Target, the plasmid stabilization system protein ParE from Cytophagales: MALNVIWTEEAKNSLSDIILYLEENWTEREIRKFFVRLEECVELIALNPQRAKDSLRKPNTKEFQHSVNTTIFYQYDEVNVVILKVWANAQNPDSL

Starting binder, a nanobody (VHH): QVQLVESGGGLVQAGGSLRLSCAASGRTSSYDGMGWFRQAPGKERDIVAAISRSGGSTYYADSVKGRFTISRDNAKNTVYLQMNSLKPEDTAVYYCNAIVNILGTIIPLRSWGQGTQVTVSS

The site was a mostly helical face of the target, bordered by W7 on a strand and by W26 and T27 in a loop. Hydrophobic I19, L20 and F35 lay among acidic residues such as D17, E23, E28 and E39. The binder met this face mainly through CDR1 and CDR3, numbered here sequentially rather than by an antibody scheme.

No binder was made or tested; all structures and binding effects are predictions. Each step applied swaps to the parent sequence, the best design up to that point.

## Step 1

With I107→Y + L109→V + R110→S, binding was predicted to be far poorer. In the parent's CDR3, I107 lay against target W7 and K12, L109 touched I19, and R110 formed a salt bridge with D17. The variant could not be placed reliably, so the cause stayed open.

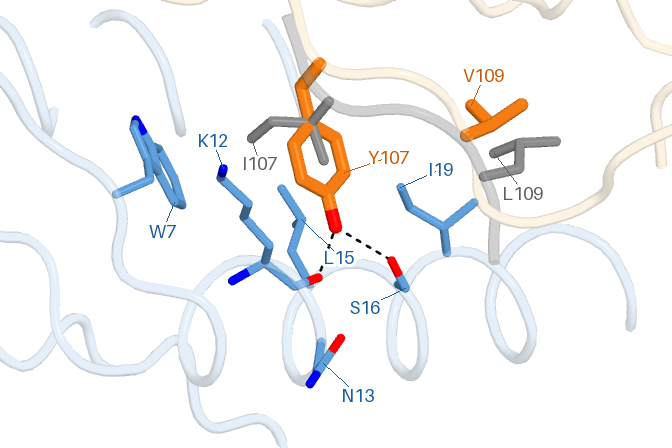
I107→Y and L109→V near target W7, K12 and I19, with old side chains gray, new ones orange and target residues blue. Dashes in these pictures mark polar contacts in a single prediction; the description keeps to bonds found in a majority of the models.

## Step 2

R27→N + Y31→L + L109→D was a large setback for predicted binding. CDR1's R27 had hydrogen-bonded to the target backbone at E23 and W26, and Y31 to E23. No trustworthy pose emerged. Losing those bonds, or putting an aspartate beside hydrophobic target I19, may have contributed.

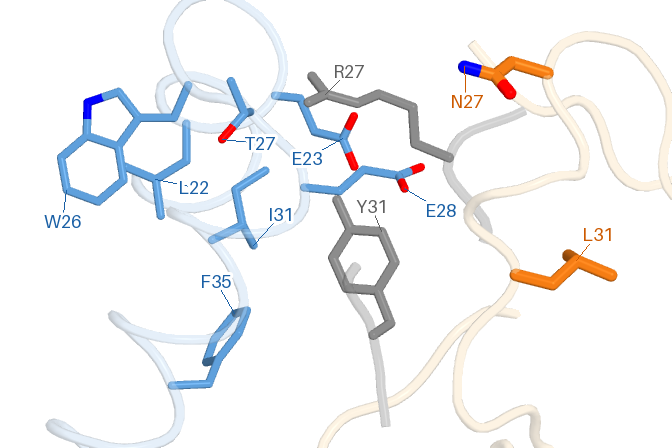
R27→N and Y31→L, laid onto the parent's pose, near target E23, W26 and F35.

## Step 3

Y31→L + R110→A left the modelled hold on the target much tighter, and this became the parent sequence. L31 kept only the contact with target I19. A110 gave up the D17 salt bridge and settled against target S16, D17 and L20. Binder V100 also gained target I19, and I102 gained F35. Smaller side chains may have allowed closer hydrophobic packing, though neither swap was tested alone.

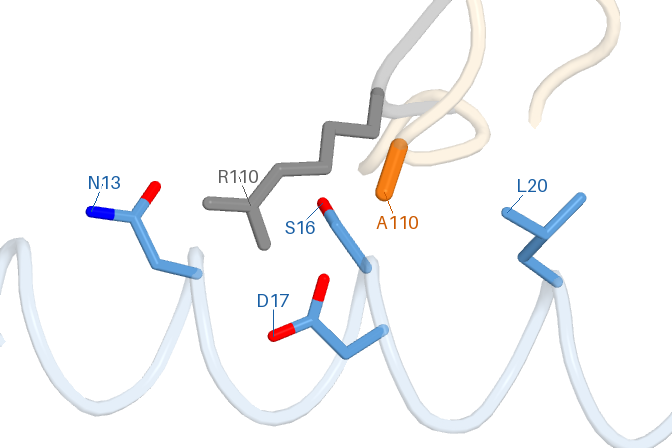
R110→A beside target N13, S16, D17 and L20.

## Step 4

The V100→Y + L103→A + S111→F variant showed sharply reduced predicted binding. In CDR3, Y100 touched the same target I19 and F35 as valine had. A103 retained target V42 but lost E39 and E43, and F111 lost L20 without finding a steady partner. The extra aromatic bulk apparently bought nothing.

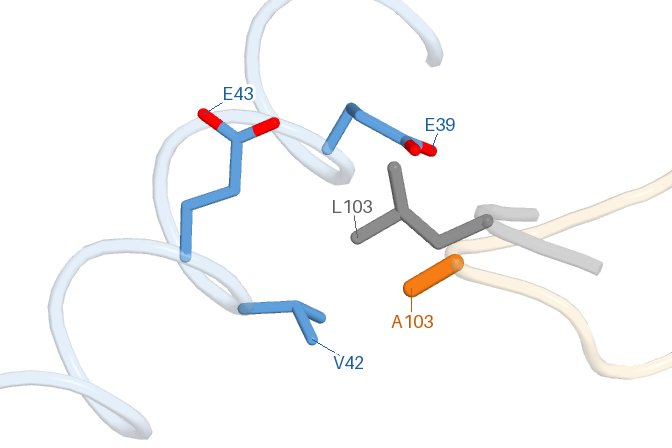
L103→A beside target E39, V42 and E43.

## Step 5

I107→W + P108→I gave a severely compromised predicted affinity. I107 had nestled among target K12, L15, S16 and I19, while the P108 backbone hydrogen-bonded to S16. No convincing complex was found. Tryptophan may have been too large, or the loop may have needed proline's rigidity.

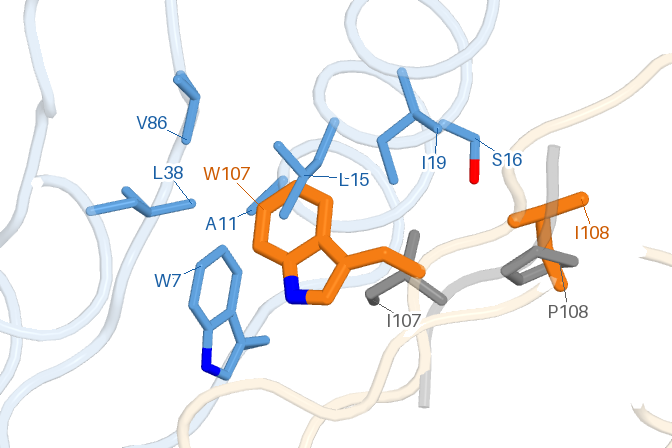
I107→W and P108→I, laid onto the parent's pose, near target L15, S16 and I19.

## Step 6

With I102→L + A110→R, binding was expected to be much poorer. L102 kept target W7, L38 and E39 but lost F35. R110 recovered the salt bridge to target D17 and gave up L20. As in step 3, hydrophobic contact seemed to count for more than this charge pair.

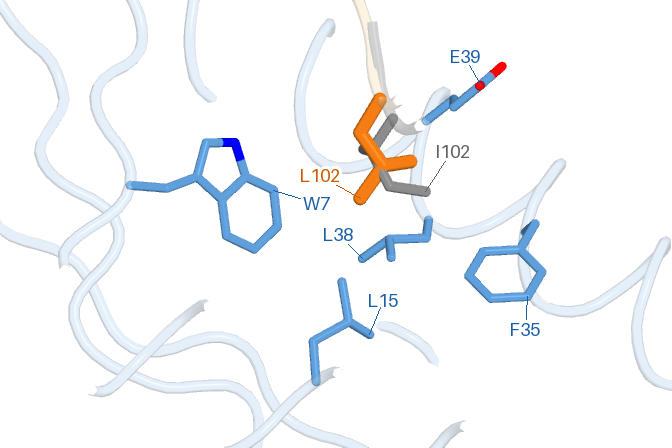
I102→L among target W7, L15, F35, L38 and E39.

## Step 7

L31→K + L109→F was a major setback for modelled binding. K31 left target I19 for a salt bridge with E39, while F109 touched I19 and E23. Binder I102 again lost target F35, suggesting that the new charge pair did not repay the disturbed packing.

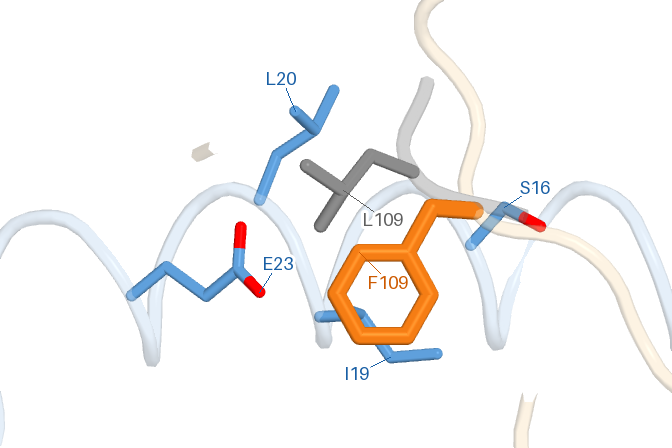
L109→F beside target I19, L20 and E23.

## Step 8

L103→R + I107→Y left the predicted hold far looser. L103 had rested on target E39, V42 and E43, acidic enough to suit arginine in principle, yet the variant had no dependable pose. This was the third such result with an aromatic at binder position 107, hinting at limited room.

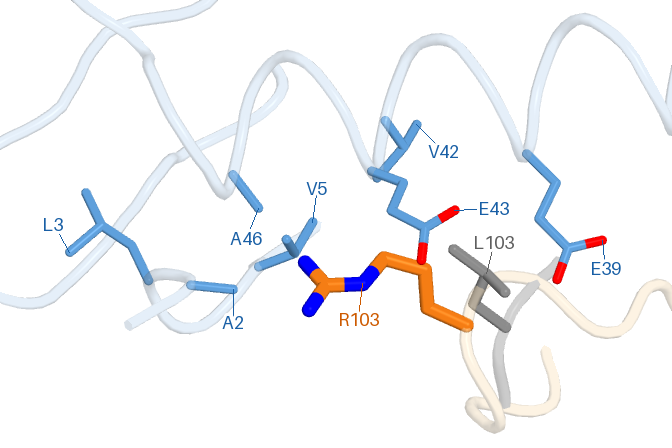
L103→R near target E39, V42 and E43.

## Step 9

The S30→A + L103→M + T105→M variant showed improved predicted binding and became the parent sequence. A30 stayed against target E28. M103 touched target E39 and V42, with a backbone hydrogen bond to E39, and M105 extended from W7 to K12. Binder A110 gained a backbone bond to target S16, and I102 traded W7 for L15. Flexible methionines may have fitted this edge better, but the credit belonged to the set.

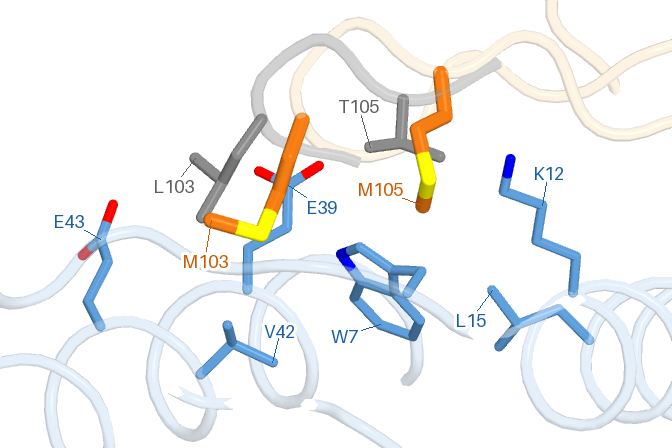
L103→M and T105→M near target W7, K12, E39 and V42.

## Step 10

S29→N + L109→S gave an improved predicted affinity, and both swaps were carried forward. N29 in CDR1 only grazed target E28, as serine had. S109 exchanged contact with target I19 for a hydrogen bond to E23. A small hydroxyl suits a carboxylate, making this the likelier, though unisolated, source of the gain.

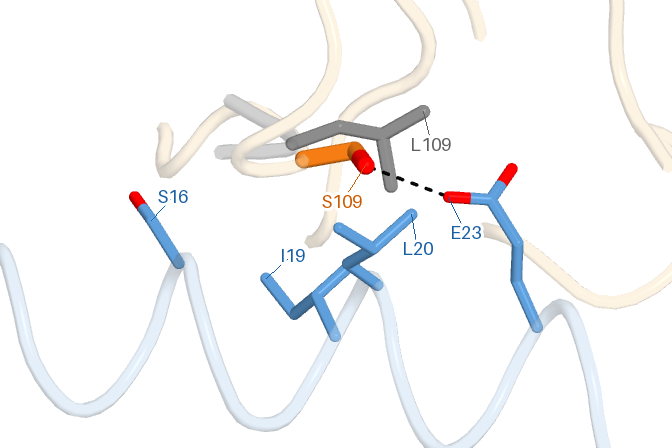
L109→S beside target I19 and E23.

## Step 11

With L31→Y + I102→Q, binding was predicted to be far poorer. Y31 kept target I19 and E23 and added a hydrogen bond to E23. Q102 bonded to the backbone of target F35 and touched L38, but lost isoleucine's packing on L15 and F35. A polar amide probably suited that hydrophobic patch badly.

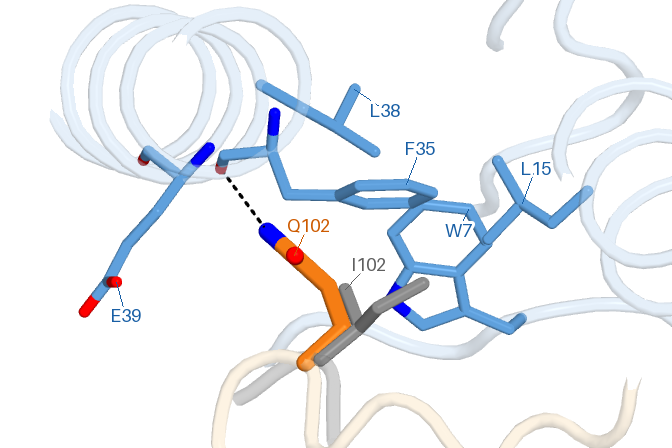
I102→Q among target L15, F35 and L38.

## Step 12

A30→T + R53→H + I107→D was a steep setback for predicted binding. The parent's A30 touched target E28, and R53 in CDR2 formed a salt bridge with it. The variant's placement was uncertain. Losing that charge pair or burying aspartate near target L15 and I19 could each have been costly.

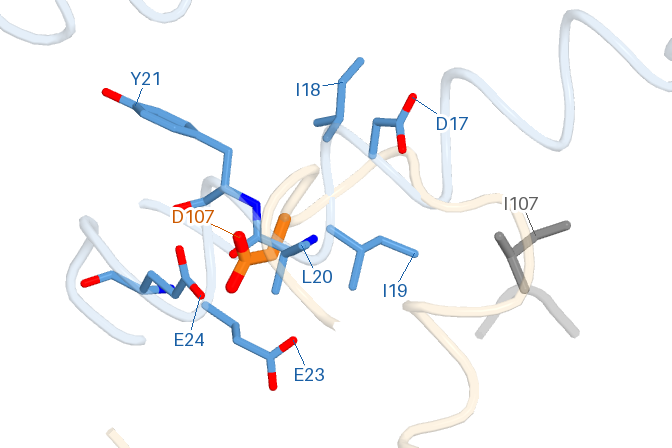
I107→D, laid onto the parent's pose, near target D17, I19 and L20.

## Step 13

A30→G + M103→G + A110→D left the modelled hold much looser, with no reliable pose. The glycines removed side chains that had touched target E28, E39 and V42. Aspartate at binder position 110 would also have faced target D17, a plausible repulsion.

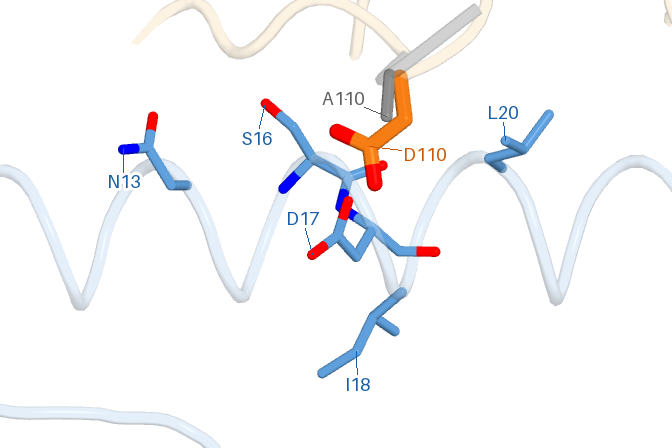
A110→D, laid onto the parent's pose, near target S16, D17 and L20.

## Step 14

The R53→L + S109→G variant showed greatly reduced predicted binding. L53 made no lasting target contact, and G109 merely brushed target S16 and I19. The salt bridge to E28 and the hydrogen bond to E23 vanished together, so their costs could not be separated.

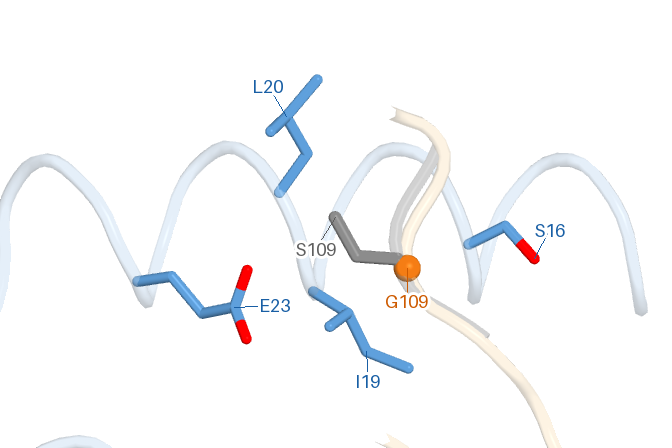
S109→G near target S16, I19 and E23.

## Step 15

R53→K + S109→R gave a badly compromised predicted affinity. K53 kept its charge but had no steady partner. R109 formed salt bridges with target E23 and E28, and the pose shifted: binder R27 lost target W26, A30 lost E28, and L31 lost I19. The long arginine may have gained its partners at CDR1's expense.

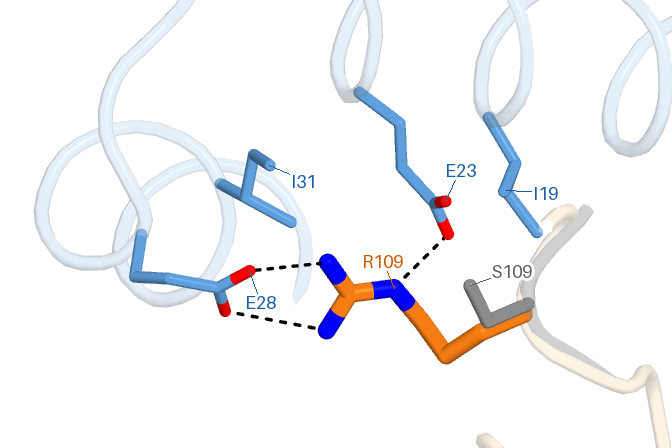
S109→R near target E23, E28 and I31, with the parent laid onto the new pose.

## Step 16

With M103→K + S111→V, binding was expected to be poorer. V111 still touched target L20. K103 gained a salt bridge to target E43 but lost V42 and the backbone bond to E39, while binder I102 lost target L15. Again, a charge pair seemed a poor trade for packing.

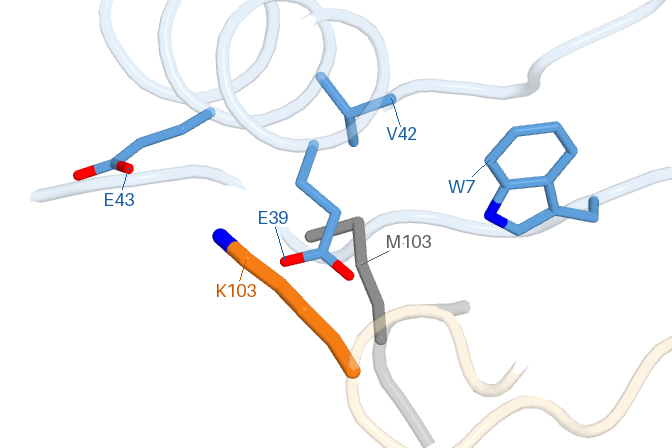
M103→K beside target E39, V42 and E43.

## Step 17

R27→L + M103→Y was a large setback for computed binding, and no credible pose was obtained. Leucine could not supply arginine's hydrogen bonds to the target backbone at E23 and W26, and tyrosine may have fitted poorly against E39 and V42.

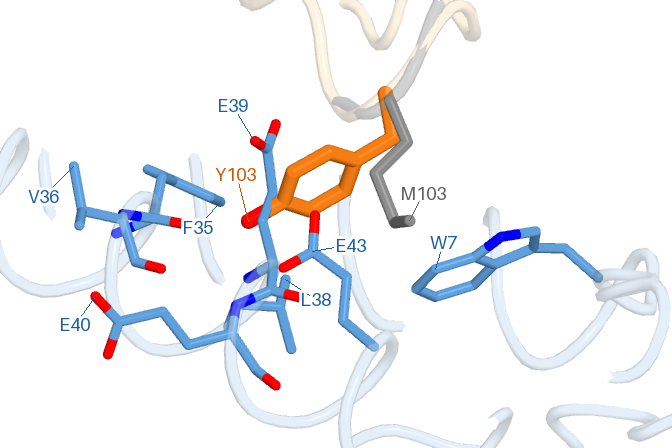
M103→Y, laid onto the parent's pose, near target F35, E39 and E43.

## Final design

The best design came from step 10 and carried S29→N + S30→A + Y31→L + L103→M + T105→M + L109→S + R110→A. Its interface was modelled with confidence, and its predicted binding was far better than the starting binder's.

Final sequence: QVQLVESGGGLVQAGGSLRLSCAASGRTNALDGMGWFRQAPGKERDIVAAISRSGGSTYYADSVKGRFTISRDNAKNTVYLQMNSLKPEDTAVYYCNAIVNIMGMIIPSASWGQGTQVTVSS

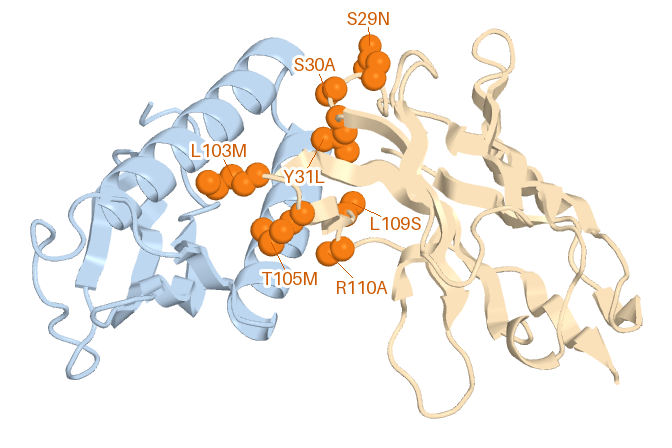
The final complex, target pale blue and binder pale orange, with side chains changed from the start as orange spheres.

## What the target wanted

Because swaps always came in groups, preferences at single positions remained inferences. The predictions favored an aliphatic core: binder L31, V100, I102 and I107 covering target L15, I19 and F35. Beside it, they favored flexible, nonpolar M103 and M105 against target V42 and W7, and compact A110 against S16 and L20, with P108 and A110 making backbone bonds to S16.

Around the acidic rim, the favored polar contacts were binder R27 to the target backbone at E23 and W26, R53 to E28, and the small S109 hydroxyl to E23.

The predictions disfavored variants with aromatics at binder positions 100, 103, 107, 109 or 111, aspartate at 107, 109 or 110, or replacements for R27, R53 or I102. Despite the target's many acids, every variant that introduced lysine or arginine was predicted to bind worse, even when a salt bridge formed.